How do you grip a helix whose exposed face mixes greasy phenylalanine and isoleucine with polar glutamines and charged neighbors? That was the problem posed by this site on HypA, a nickel metallochaperone for hydrogenase maturation from Butyricicoccus. Everything said here about binding, structures and outcomes alike, came from computed predictions rather than measurements.

The target was: MHEGAVCREILLIAERAAQQHGIRDITGITLAVGAQSCVNPAQLQFFFEIAKQGTQASHAVLTIEQDDTITGARQEFVRGIEGD

The starting antibody Fv was: VH: QVQLQQSDAELVKPGASVKISCKASGYTFTYDFVHWAKQKPEQGLEWIGYIFTVNGVTKYNEKFKGKATLTADKSSSTAYMQLNSLTSEDSAVYFCKRNISSHWGQGTTLTVSS VL: DIQMTQSPASLSVSVGETVTITCRASENVDGFLAWYQQKQGKSPQLLVYAEGTRADGVPSRFSGSGSGTQYSLKINSLQSEDFGSYYCQHLSQFPLTFGGGTRLEIK

Co-folded model of the target and the binder:
């Protein structure tokens, strides 16, 4: 549902960042979520494990961090990626 | 090699409880979703729920709330499903599985005999 | 709950034939769907997930396709080891319901 769409967006952002930084295999993605986010972290992790298959991030671990300093309408941000 | 080893078949009386184990090896258990499913001989598969081994958060199919309780023990890399107030309708093969990987446990047959 | 209608319920075919099994979801599952093979007496095994990605070690004669509410598993040039039961499962929302299954019998 909502979490599935968030996961697909996360992967697009991570792949673009990987291209910009010469990363071929994304091993980590950090997502920051604000207090106003509708995202359930456990459900997001579940849908991420599905959505990452067949992508540059198929080996990636998603780390979800609560960040109560996030304000405004957008409540989910890719904070960084890691990889080789 | 990744392996999920389930506990042995159980023969129990109505009204009893049973706890089925699912011991993982060959991967890092603390970063996984362990799912449980039920299969009756003449029926297909039913999803029971999962446990997220990182923090013990569970999600249940509403049909199994109150029937099934999922737990996990990180130190032994073992997930558990307890089934309560057993009736003949609970007689089935129960599987554990890793999230979307191809690794399923071998199944545990539960027979509830009146 | 999303209902998964799987067809056919059973099928009797010869080695070398091409088989298509379908699943229709009662609402959009957005490509969050898996296909499993279960040989008699064994646990299910993942064949295909997402929008057609084969699991490791699955032969290329297995292919998945579909979108929205309609999905198919195709088996080209059926082999004797392919008989058994096949299930779809949506992974779009909870509960994660399975299709009713397709029993594939070799003539």
């Amino acid at each position: 549902m909502h979490e599935g769409a968030v996961c697909r967006e996360i992967l697009l952002i991570a792949e673009r960042a990987a291209q910009q930084h010469g990363i071929r295999d994304i091993t980590g993605i950090t997502l920051a979520v604000g207090a106003q986010s509708c995202v359930n972290p456990a459900q997001l992790q579940f849908f991420f494990e599905i959505a990452k298959q067949g992508t540059q991030a198929s080996h990636a671990v998603l780390t979800i961090e609560q960040d109560d300093t996030i304000t405004g309408a957008r409540q989910e941000f890719v904070r960084g990626i890691e990889g080789d | 090699q990744v392996q999920l080893q389930q506990s042995d078949a159980e023969l129990v009386k109505p009204g009893a409880s049973v706890k089925i184990s699912c011991k993982a090896s060959g991967y890092t258990f603390t970063y996984d979703f362990v799912h449980w499913a039920k299969q009756k001989p003449e029926q297909g598969l039913e999803w029971i729920g999962y446990i997220f081994t990182v923090n013990g958060v569970t999600k249940y199919n509403e049909k199994f709330k109150g029937k099934a309780t999922l737990t996990a023990d990180k130190s032994s890399s073992t997930a558990y499903m307890q089934l309560n107030s057993l009736t003949s309708e609970d007689s089935a093969v129960y599987f554990c599985k890793r999230n979307i990987s191809s690794h399923w446990g071998q199944g545990t047959t539960l027979t509830v005999s009146s | 709950d999303i209902q998964m209608t799987q067809s056919p319920a059973s099928l009797s075919v010869s080695v070398g034939e091409t088989v298509t099994i379908t699943c229709r979801a009662s609402e959009n599952v957005d490509g969050f769907l898996a296909w499993y093979q279960q040989k008699q007496g064994k646990s299910p095994q993942l064949l295909v997930y997402a929008e057609g990605t084969r699991a490791d070690g699955v032969p290329s004669r297995f292919s998945g396709s579909g979108s929205g509410t309609q999905y198919s598993l195709k088996i080209n040039s059926l082999q004797s080891e392919d008989f058994g039961s096949y299930y779809c499962q949506h992974l779009s929302q909870f509960p994660l319901t399975f299709g009713g299954g397709t029993r594939l019998e070799i003539k």

Binder residues carry H: or L: for the heavy or light chain, numbered sequentially along each; unprefixed residues belong to the target. Each design was compared with its parent, the best one so far.

We begin with H:I100L and L:E51R. H:Ile100, in CDR-H3, rested on Ile50, while L:Glu51, in CDR-L2, grazed Arg8. The prediction was a setback. No reliable pose emerged. Leucine's different branching may have fitted poorly, or the new arginine may have repelled Arg8.

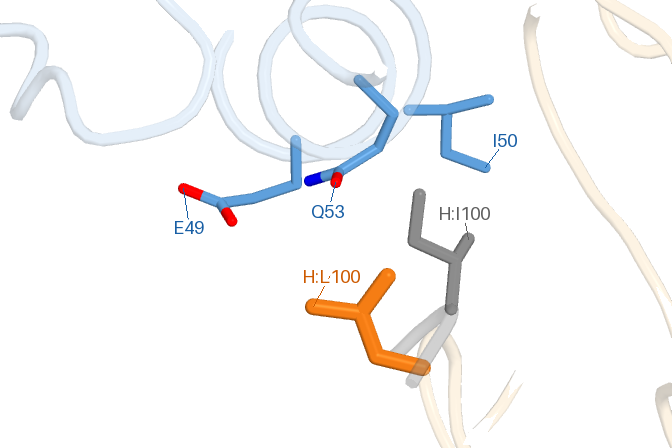
H:I100L near Glu49, Ile50 and Gln53, with the old side chain gray, the new one orange and target residues blue. In every panel, a dashed line is a polar contact in that particular model; some don't hold up in repeat predictions, and the text doesn't count them.

H:F52L and H:V57I altered CDR-H2, where H:Phe52 lay against Gln45 and H:Val57 against Ala42. The model suggested looser binding. The complex became uncertain, perhaps because a flat ring suited Gln45 better, or because isoleucine crowded Ala42.

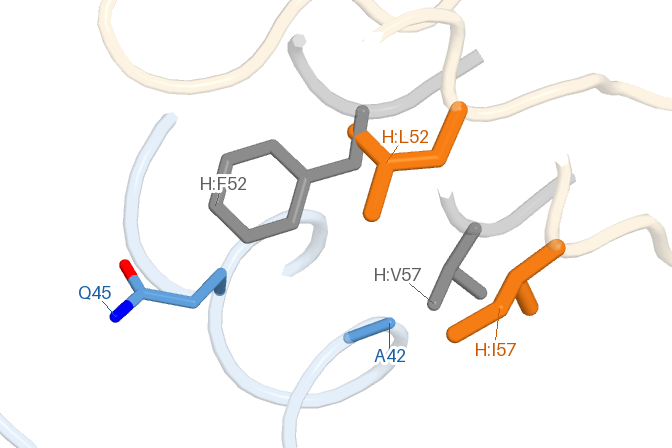
H:F52L and H:V57I beside Ala42 and Gln45.

Next came H:N99E with L:F32W. H:Asn99, in CDR-H3, touched Phe46, and L:Phe32, in CDR-L1, met Gly4, Arg8, Ile50 and Ala51. Under these swaps, predicted binding was worse. No clear pose formed. Burying a charge against Phe46 could be costly, though the larger ring's part could not be separated.

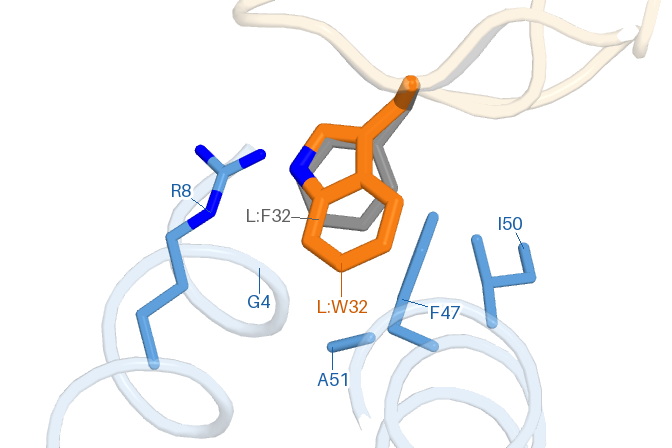
L:F32W overlaid on the parent's pose, with Gly4, Arg8, Phe47, Ile50 and Ala51.

L:Y49S replaced a framework tyrosine that leaned on Gln53 and hydrogen-bonded to it. Against the parent, it ranked about equally for predicted binding. Serine made no lasting contact, so this peripheral interaction was apparently dispensable. The parent stayed.

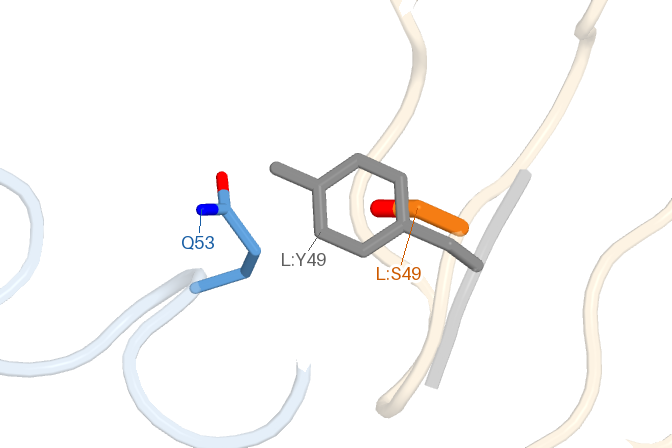
L:Y49S beside Gln53.

L:L96W enlarged a CDR-L3 leucine that touched Phe46. The swap was predicted to reduce affinity. The binder found no dependable placement, probably because the indole needed more room than this spot offered.

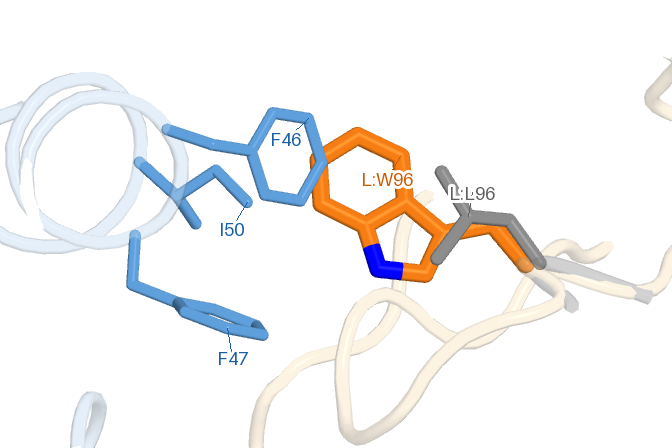
L:L96W overlaid on the parent's pose, with Phe46, Phe47 and Ile50.

H:N99T was paired with L:S92F. H:Asn99 sat against Phe46, and L:Ser92, in CDR-L3, just brushed Phe47. The prediction was an improvement. H:Thr99 reached both Phe46 and Ile50, while L:Phe92 lay against His2 and formed a backbone hydrogen bond with it. Both added nonpolar surface, and either could have helped. Both entered the new parent.

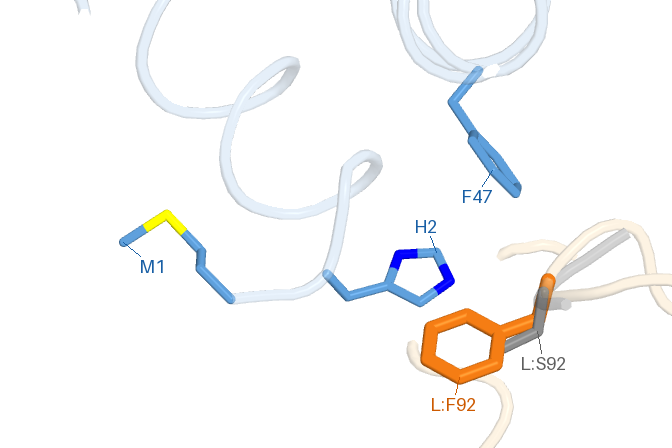
L:S92F near Met1, His2 and Phe47.

Then came H:Y31R and H:T99E. H:Tyr31, in CDR-H1, hydrogen-bonded to Gln45 and covered Val61 on a strand; H:Thr99 touched Phe46 and Ile50. The model suggested much looser binding. The pose was unresolved. Glutamate at H:99 had now featured in both setbacks where it appeared, consistent with a site intolerant of charge, although losing the tyrosine may also have mattered.

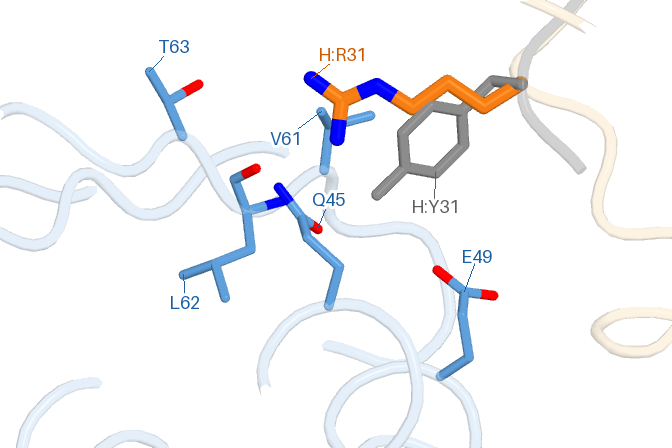
H:Y31R overlaid on the parent's pose, with Gln45, Glu49, Val61, Leu62 and Thr63.

H:F33L came with H:I100W. H:Phe33, in CDR-H1, spanned Gln45, Phe46 and Glu49, and H:Ile100 met Ile50 and Gln53. Under this pair, predicted binding was far worse. No trustworthy complex appeared. Shrinking one side chain may have left a gap, and enlarging the other may have caused crowding.

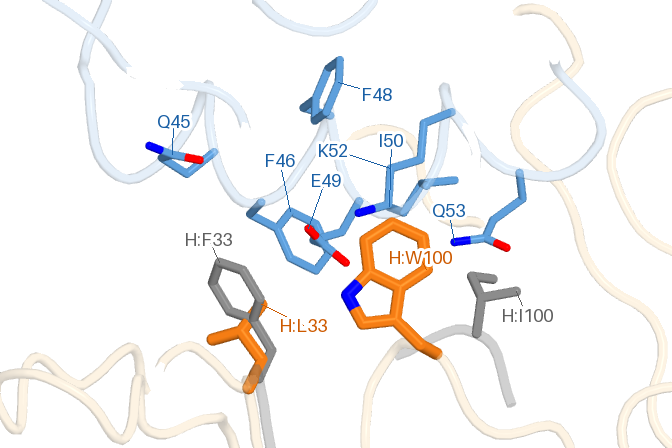
H:I100W and H:F33L overlaid on the parent's pose, with Gln45, Phe46, Glu49, Ile50 and Gln53.

L:G31A and L:L91Q followed. L:Gly31, in CDR-L1, skimmed Arg8, while L:Leu91, in CDR-L3, pressed on Ile50. The design ranked below its parent for predicted binding. Its placement was unclear. A polar amide plausibly made a poor partner for Ile50, or alanine restricted a loop that needed glycine's freedom.

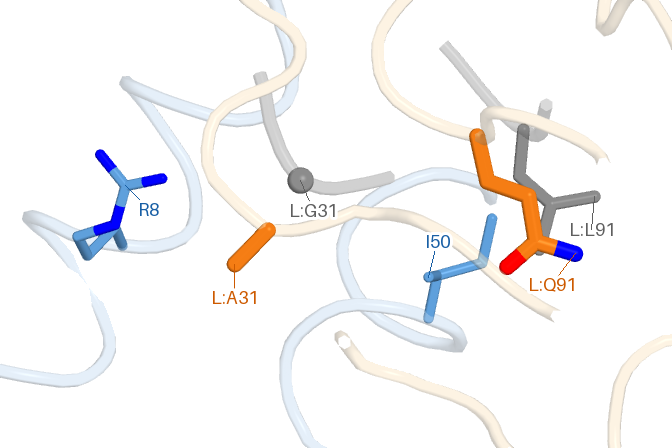
L:L91Q and L:G31A with Arg8 and Ile50.

L:D30N was combined with L:Y49L. L:Asp30, in CDR-L1, held Arg8 through a salt bridge and a backbone hydrogen bond; L:Tyr49 lay on Gln53. The pair was predicted to reduce affinity. No firm pose resulted. Since serine had been tolerated at L:49, the lost charge was the likelier cause, though leucine was never tested alone.

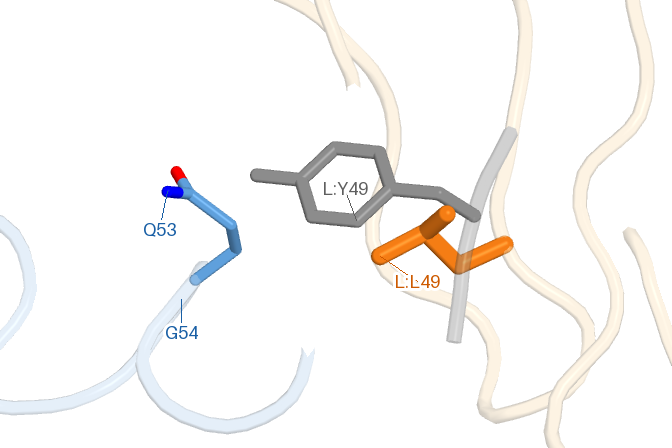
L:Y49L overlaid on the parent's pose, with Gln53 and Gly54.

H:Y50K exchanged a CDR-H2 tyrosine that rested against Phe46. The prediction was a large setback. The model could not settle the complex, likely because an aromatic partner had given way to a flexible, charged chain that preferred water.

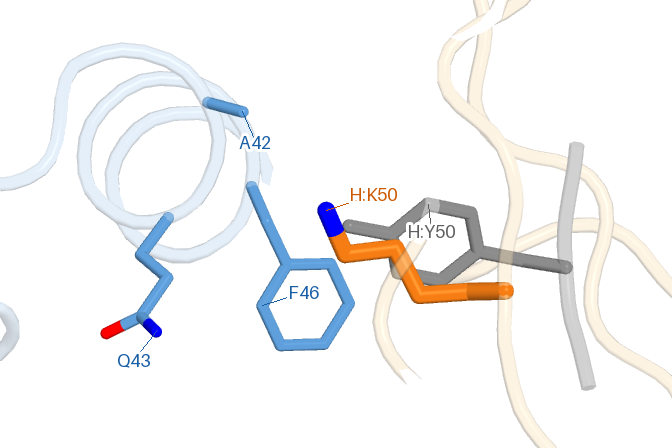
H:Y50K near Ala42, Gln43 and Phe46.

L:F92L changed the residue that lay against His2 and made a backbone hydrogen bond with it. The model suggested looser binding. The pose became doubtful. Leucine is also greasy, so the ring's size or flatness seemed to matter.

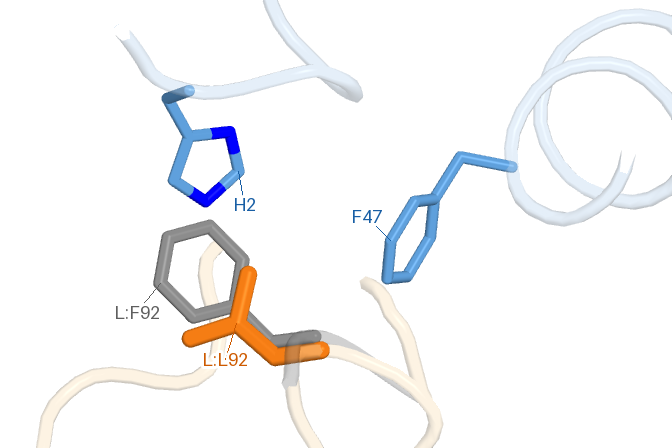
L:F92L with His2 and Phe47.

H:V54Y was then joined with L:F32W. H:Val54, in CDR-H2, had no persistent contact, whereas L:Phe32 touched Gly4, Arg8, Phe47, Ile50 and Ala51. Under these swaps, predicted binding was better. H:Tyr54 made no regular contact either. L:Trp32 gained His2 and gave up Ala51, and L:Asp30 lost its backbone bond to Arg8. The broader indole may have helped, but neither swap was isolated. Its earlier setback had come alongside H:Glu99 and on another parent. Both swaps were carried forward.

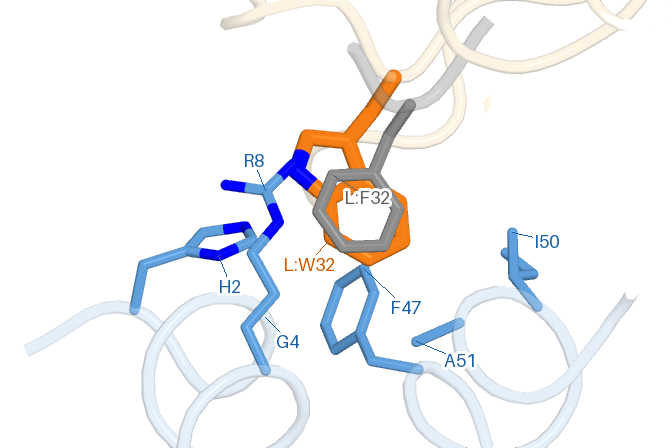
L:F32W among His2, Gly4, Arg8, Phe47, Ile50 and Ala51.

L:F94P replaced a CDR-L3 ring that lay on Gln43 and Phe46. It ranked far above the parent for predicted binding. Proline itself only grazed Gln43, but L:Phe92 left His2, settled on Phe47 and made a backbone hydrogen bond with Gln43. H:Tyr31 now lay against Gln45, while L:Trp32 lost Gly4. Proline may have stiffened the loop, or removed bulk that hindered seating on the helix. This became the parent.

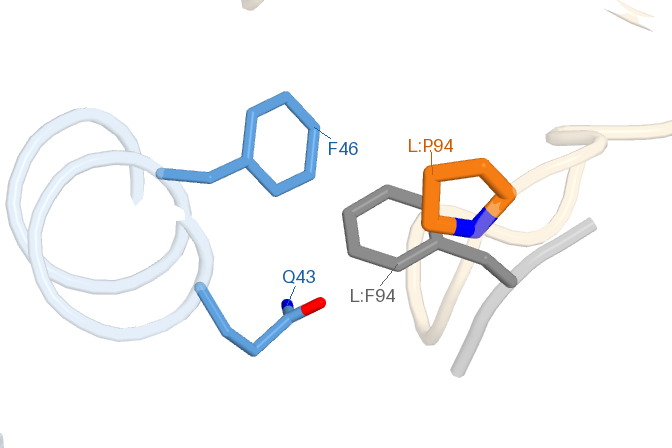
L:F94P beside Gln43 and Phe46.

H:H35K came with H:T99N. H:His35, in CDR-H1, touched Phe46, and H:Thr99 touched Phe46 and Ile50. The pair was predicted to reduce affinity sharply. No convincing pose remained. Asparagine had been workable in the starting design, which cast suspicion on lysine beside Phe46, though losing threonine's methyl could have contributed.

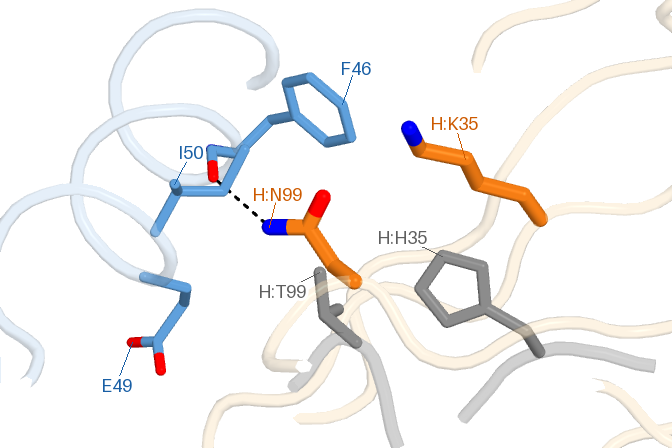
H:T99N and H:H35K with Phe46, Glu49 and Ile50.

H:K59V was paired with L:L91V. H:Lys59, in CDR-H2, lightly brushed Ala42, and L:Leu91 met Phe46 and Ile50. The prediction was a large setback. L:Val91 kept both partners, H:Val59 had no stable contact, and H:Ile100 lost Gln53. These modest changes did not explain so large a drop.

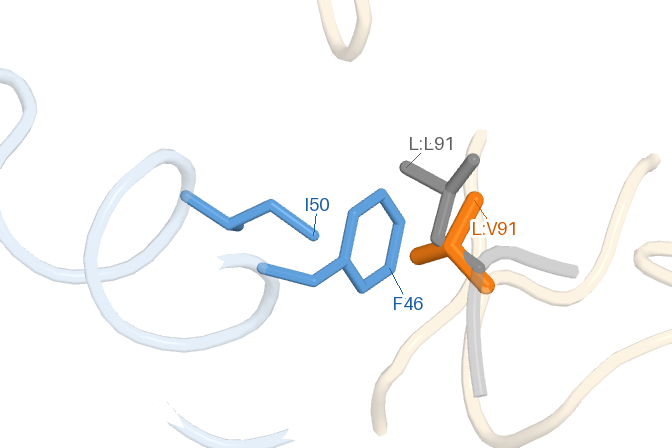
L:L91V with Phe46 and Ile50.

The best design overall therefore carried H:V54Y, H:N99T, L:F32W, L:S92F and L:F94P, and was predicted to bind far better than the start, with a well-defined interface.

Its sequence was: VH: QVQLQQSDAELVKPGASVKISCKASGYTFTYDFVHWAKQKPEQGLEWIGYIFTYNGVTKYNEKFKGKATLTADKSSSTAYMQLNSLTSEDSAVYFCKRTISSHWGQGTTLTVSS VL: DIQMTQSPASLSVSVGETVTITCRASENVDGWLAWYQQKQGKSPQLLVYAEGTRADGVPSRFSGSGSGTQYSLKINSLQSEDFGSYYCQHLFQPPLTFGGGTRLEIK

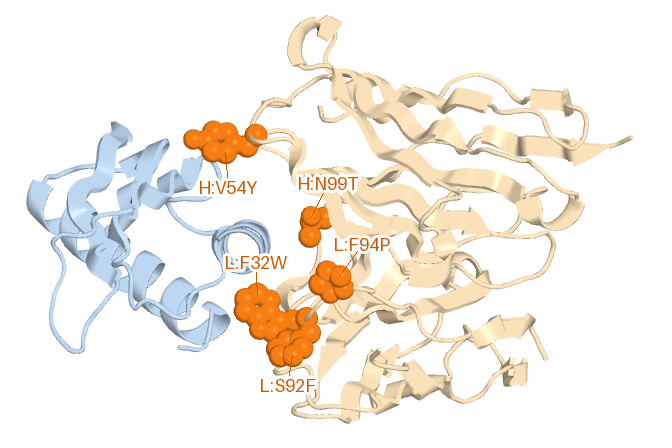
The final complex, with the target pale blue, the binder pale orange and side chains changed from the start as orange spheres.

So what did this target want? The predictions favored a snug, uncharged enclosure for Phe46 and Ile50: rings at H:33, H:35 and H:50, threonine at H:99, isoleucine at H:100, and leucines at L:91 and L:96. They favored L:Trp32 and L:Phe92 over Phe47, with proline at L:94, the one swap that gave a large predicted gain alone. Around the rim, the favored design placed H:Tyr31 and H:Phe52 on Gln45, H:Tyr31 and H:Tyr54 on Val61, and an acidic L:Asp30 against Arg8, while L:Tyr49 appeared optional. The predictions argued against charges beside Phe46, tryptophan at L:96 and trading interface rings for leucine, and more tentatively, since those swaps came in pairs, against reshaping H:Ile100 or L:Leu91.